# Fitting a helical minibinder to RNA 2',3'-cyclic phosphodiesterase

The surface to be covered on this RNA 2',3'-cyclic phosphodiesterase, from Hydrogenothermaceae, is built of strands and flanking loops. It mixes aromatic and aliphatic side chains with histidines, threonines, lysines and arginines.

Target sequence: MEKRVFVGSFVDWKKLKKSYTDIKKDLSGVVSGSWVKPENFHITYKFLGNTKVEKINDILHILNKDFNKELEVNITLKGLGVFPNLDDPKVLFFKVLENEILKEIFLNLEEKLYSIGYKKEIKPFIPHITILRIKEVKQAQFVEKLKKYEEKLFLKQETITVNLIESILNPTGAVYKKLN

Starting binder, 63 residues: VSKDELEDLADEYLFAIAQAKSDEELDALREEYAEKLRQLDSDYSEEEAQATFDELVKIYRKR

The binder's first helix lies across the strands, reaching target R4, F47, F83 and R133. Its second follows the target loop from K119 to K123, and its third touches target P84 and K90. All structures and binding effects here come from computation rather than experiment. Each round makes replacements in the baseline, the best design so far.

## Round 1: E7K and Y60Q

Basically, E7K with Y60Q pushes predicted binding downward. In the baseline, binder E7 rests against target R133, and binder Y60 against target P84 and K90. The variant cannot be placed reliably. Charge repulsion near the arginine or loss of the aromatic ring could be responsible, and neither replacement is kept.

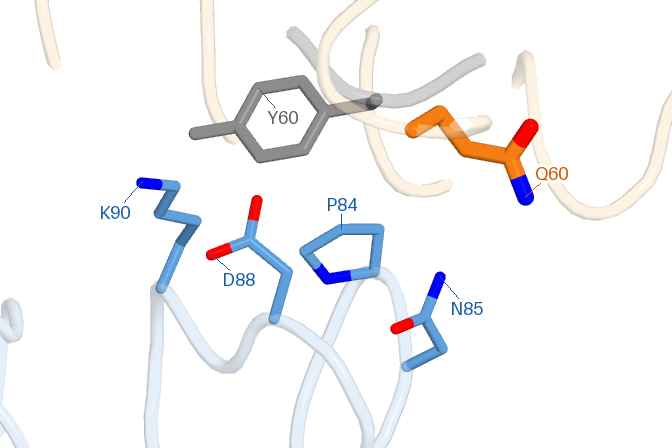
Y60Q near target P84 and K90, with the old side chain gray, the new one orange and target residues blue. The close-ups each come from a single predicted structure, whose polar contacts are dashed; only those that persist from model to model count as bonds in the text.

## Round 2: D4S, E7Y and E12W

I'd call D4S, E7Y and E12W together a loser for predicted binding. Along the first helix, D4 only grazes the target, E7 meets target R133, and E12 forms a salt bridge with target K123. Trading that bridge for a bulky ring may hurt, but no dependable pose emerges to show it. The baseline stands.

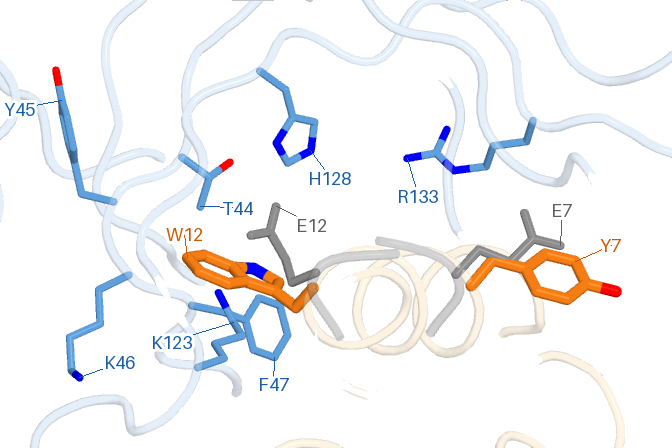
E12W and E7Y with target T44, F47, K123 and R133.

## Round 3: E12L and E32L

Against the target, E12L with E32L makes for an essentially unchanged binder in the model. Binder L12 exchanges the salt bridge with target K123 for contact with target F47. Binder L32 loses a hydrogen bond to the backbone of target I122 and lies against target K119 and E121. New packing may offset the lost polar contacts. The pair is not carried forward.

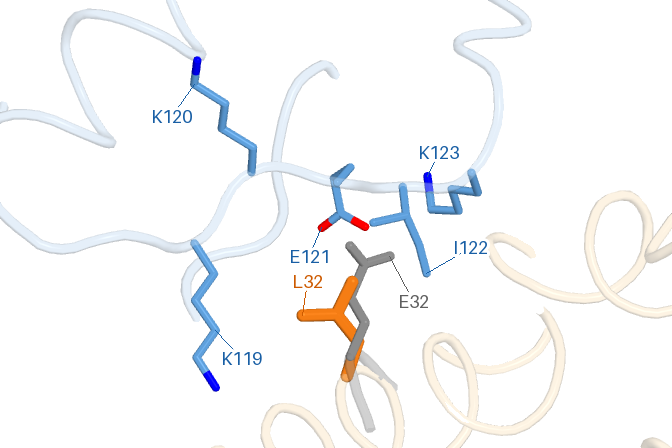
E32L beside the target loop from K119 to K123.

## Round 4: S2M, L14I and L40T

The S2M, L14I and L40T variant is predicted to bind about as well. Binder M2 keeps target L169 and adds target R4, while binder I14 meets target F83 and P84 as leucine does. Binder T40 retains a backbone hydrogen bond to target N50 and adds target F47. The extra contacts bring no evident advantage, so the baseline stays.

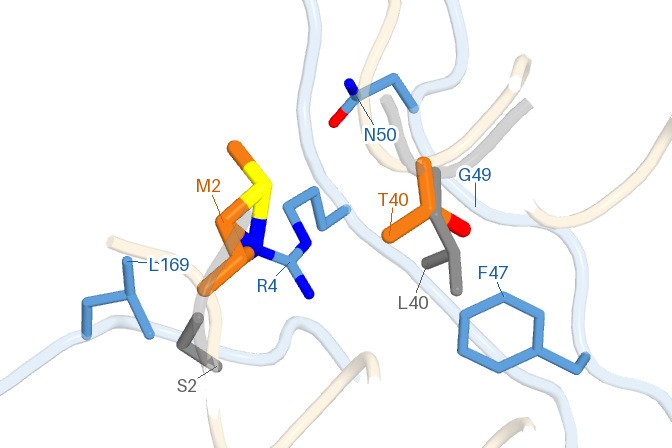
L40T and S2M with target R4, F47, N50 and L169.

## Round 5: E7W and D8H

The short version for E7W with D8H: better binding is expected. Binder W7 lies against target R133, as the glutamate does. Binder position 8 gives up a salt bridge to target R133 and a hydrogen bond to target Y176. The histidine instead nestles against target F6 and F47 and hydrogen-bonds to target H42 and T44. A polar ring plausibly suits this mixed patch, although this round cannot divide the credit. Both replacements enter the baseline.

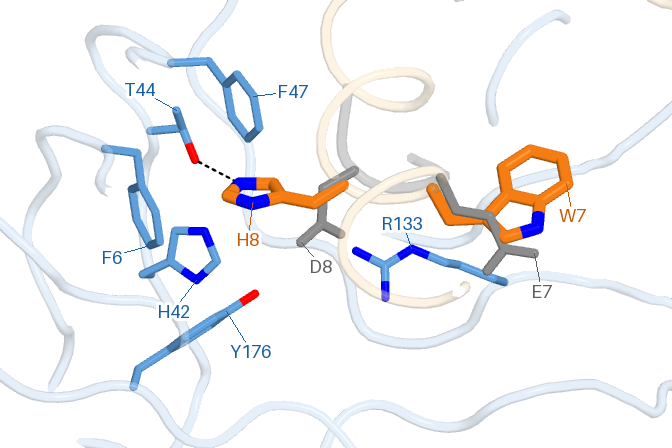
D8H and E7W with target F6, H42, T44, F47 and R133.

## Round 6: V1W, E5R and D11Y

Basically, V1W, E5R and D11Y push computed binding sharply downward. Binder V1 hardly reaches the target, but binder E5 and D11 form salt bridges with target R4 and R133, respectively. The variant removes both acids and introduces a positive charge, a plausible liability here. Its placement is uncertain, and it is set aside.

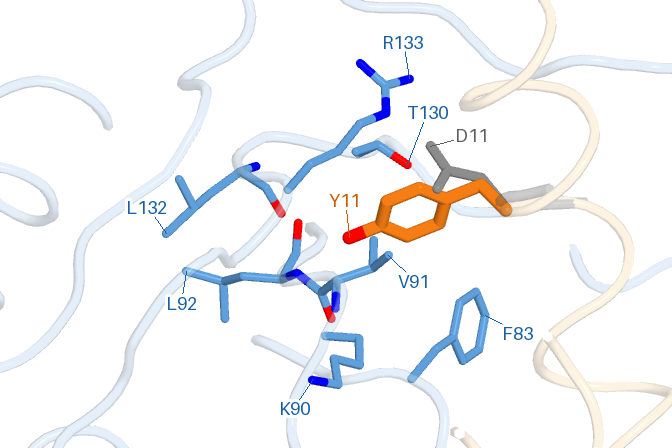
D11Y, laid onto the earlier design's pose, near target V91, T130 and R133.

## Round 7: L29Y and E32Y

I'd call L29Y with E32Y a predicted loss for binding. Binder Y29 keeps the leucine's partners, target I122 and K123. Binder Y32 hydrogen-bonds to the target backbone at K120 instead of I122, while binder E12, F15 and K36 each lose packing along the same loop. The larger rings may disturb the fit there, and neither is kept.

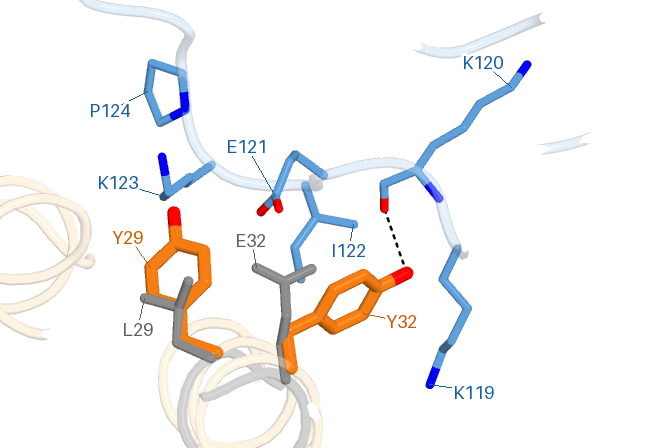
E32Y and L29Y along the target loop from K119 to P124.

## Round 8: H8E, D11E and Q39A

Against the target, H8E, D11E and Q39A make for a binder of similar predicted strength. Binder E8 trades the histidine's contacts for a salt bridge with target R133. Binder E11 still pairs with that arginine and gains a hydrogen bond to target T130. Binder A39 preserves the backbone bond to target N50, which needs no side chain. Gains and losses may cancel, and the baseline is unchanged.

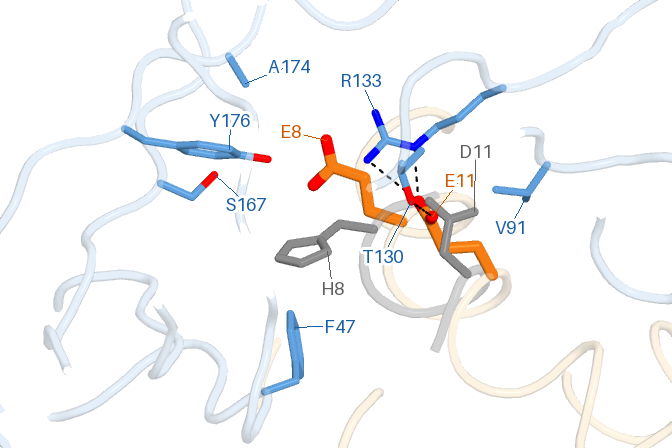
H8E and D11E with target F47, T130 and R133.

## Round 9: E5K

The E5K variant is predicted to bind the target worse. Binder E5 forms a salt bridge with target R4 and a hydrogen bond with target S167. The lysine variant has no trustworthy pose, but repulsion from the arginine is a reasonable inference. Glutamate stays.

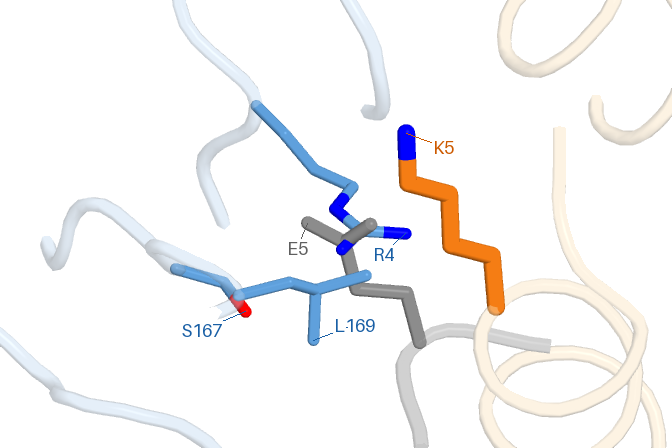
E5K near target R4, S167 and L169.

## Round 10: E35I

The short version for E35I: the model expects worse binding. On the second helix, E35 forms a salt bridge with target K119, whereas isoleucine finds no lasting partner. The charge pair appears useful, and the baseline retains it.

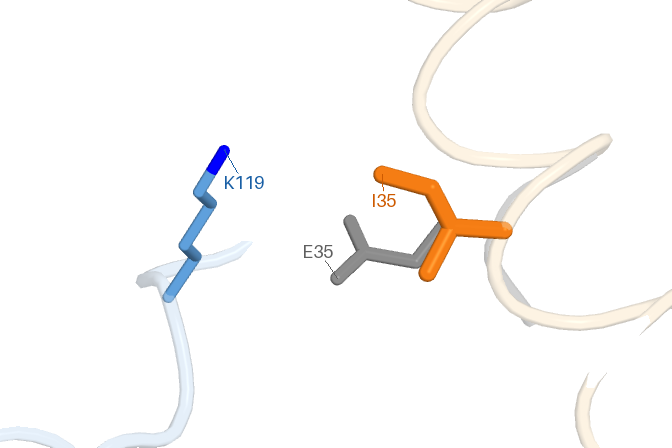
E35I beside target K119.

## Round 11: L14M

Basically, L14M pushes predicted binding strongly upward. In the baseline, this first-helix leucine touches only target F83. Methionine also reaches target V91, F93 and H128, and neighbouring binder F15 gains contact with target F93. The longer, unbranched chain probably threads into a largely hydrophobic recess that leucine cannot reach. M14 joins the baseline.

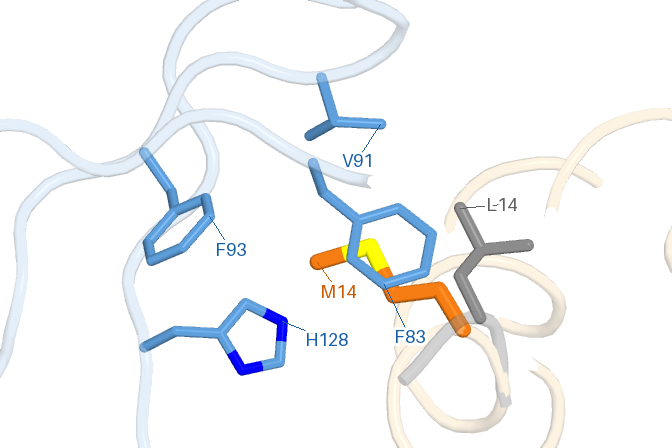
L14M among target F83, V91, F93 and H128.

## Round 12: H8E

I'd call H8E alone a heavy loser for modelled binding. The histidine's contacts with target F6, H42, T44 and F47 give way to a hydrogen bond with target Y176. Binder M14 also loses target F93 and H128, suggesting that H8 helps seat the helix. The neutral result in round 8 may reflect the accompanying replacements or the absence of M14. Histidine stays.

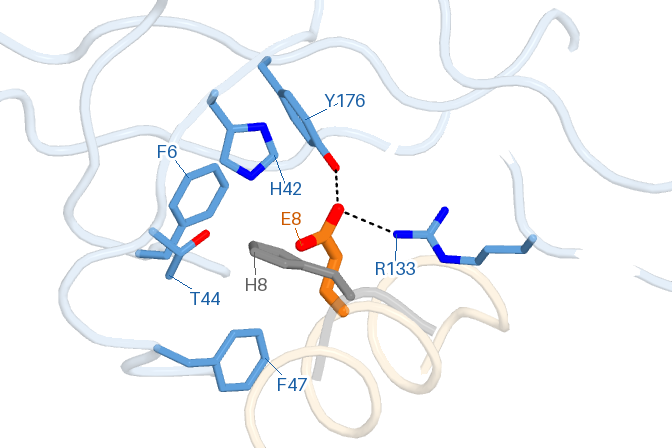
H8E with target F6, H42, T44, F47 and Y176.

## Round 13: M14F

Against the target, M14F makes for a far worse predicted binder. Phenylalanine touches target F83, K90 and V91 but misses F93 and H128, and binder F15 loses target F93 too. The rigid ring seems unable to follow methionine into the recess, so M14 remains.

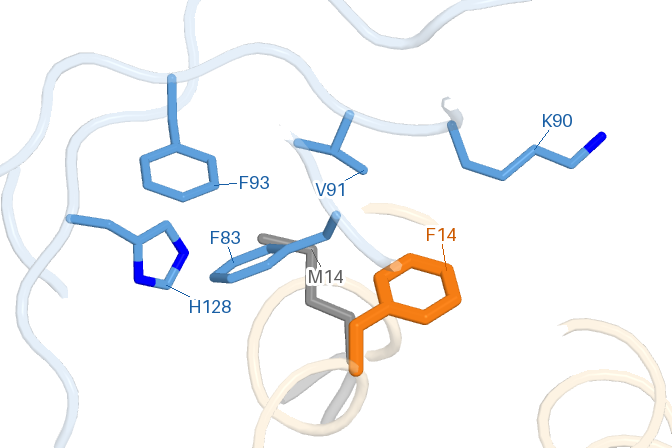
M14F with target F83, K90, V91, F93 and H128.

## Round 14: D11E, Y60F and K62P

The D11E, Y60F and K62P variant is computed to bind better. Binder E11 keeps the aspartate's links to target T130 and R133, and its longer chain now also rests against the threonine. Binder F60 meets target F83 as tyrosine does. In the binder's terminal loop, P62 contacts target P84, where lysine has no steady partner. Closer packing may explain the gain, though no replacement is isolated. All three enter the baseline.

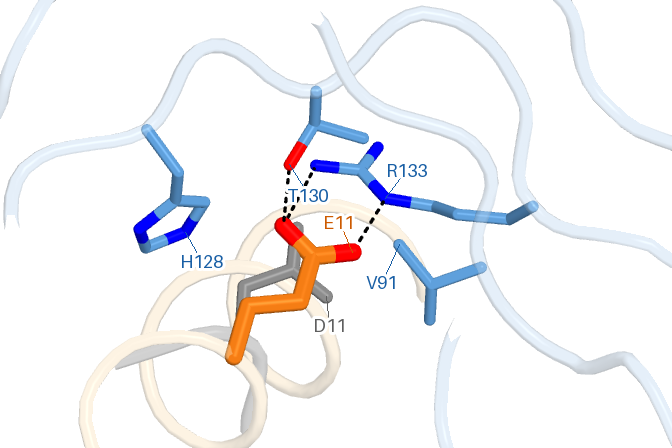
D11E with target V91, H128, T130 and R133.

## Round 15: E5R and F15I

The short version for E5R with F15I: much worse binding is expected. Binder R5 hydrogen-bonds to target S167 but turns the salt bridge with target R4 into a meeting of like charges. Binder I15 keeps target F83 and I126 yet loses target F93 and H128, as does binder M14. Either replacement could be costly, and both are dropped.

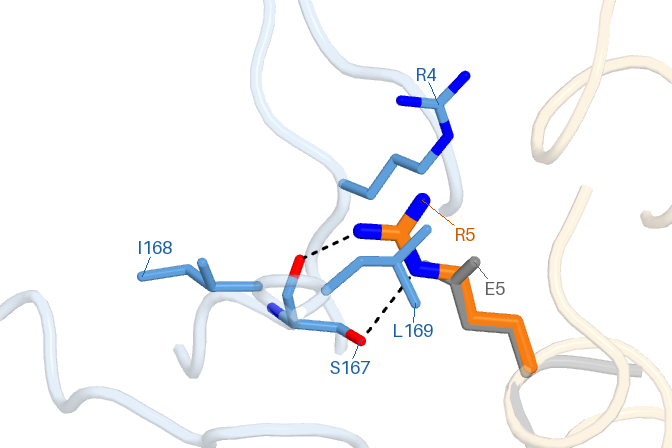
E5R near target R4, S167 and L169.

## Round 16: E5S

Basically, E5S leaves predicted binding about where it is. Serine gives up the salt bridge and only brushes target R4, F47 and S167. The bridge thus looks dispensable, suggesting that the trouble with lysine, and perhaps arginine, is the added positive charge. The baseline keeps E5.

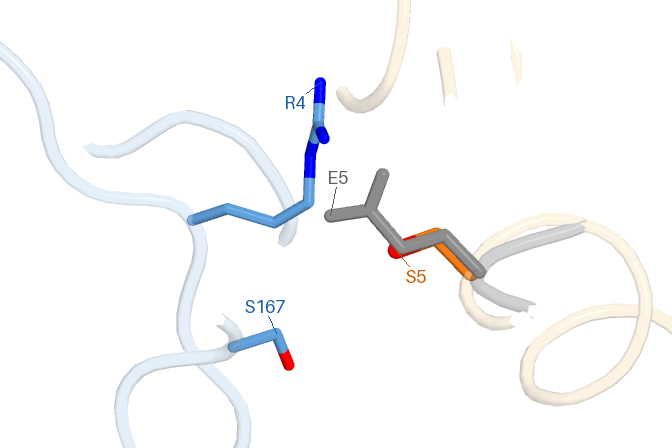
E5S near target R4 and S167.

## The resulting design

The best design is the baseline from round 14, carrying E7W, D8H, D11E, L14M, Y60F and K62P. It is predicted to bind far better than the starting design, with a confidently modelled interface.

Final sequence: VSKDELWHLAEEYMFAIAQAKSDEELDALREEYAEKLRQLDSDYSEEEAQATFDELVKIFRPR

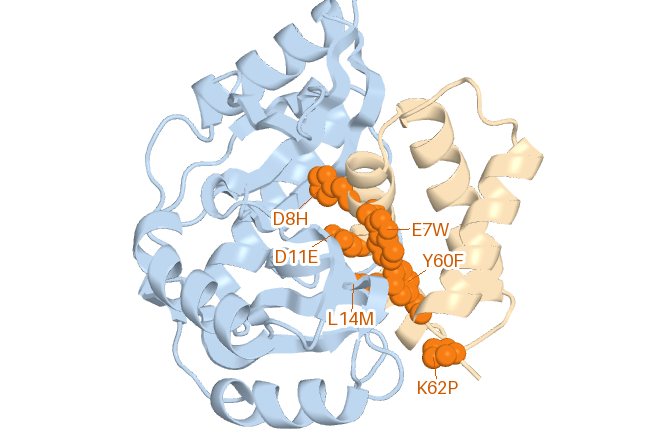
The final complex, with the target pale blue, the binder pale orange and side chains that differ from the start as orange spheres.

## What this target wants

The predictions favor a first helix anchored at binder positions 8 and 14. Histidine at 8 combines ring packing with hydrogen bonds to target H42 and T44. Flexible methionine at 14 reaches among target F83, V91, F93 and H128, with binder F15 alongside.

Around these anchors, they favor acids facing basic residues: binder E35 opposite target K119 and, less certainly, binder E11 opposite target R133. Binder W7, E11, F60 and P62 have support only in combinations, and binder position 5 accepts glutamate or serine.

They disfavor a positive charge at binder position 5, phenylalanine at 14, isoleucine at 35, paired tyrosines at 29 and 32, and glutamate at 8 once methionine occupies 14.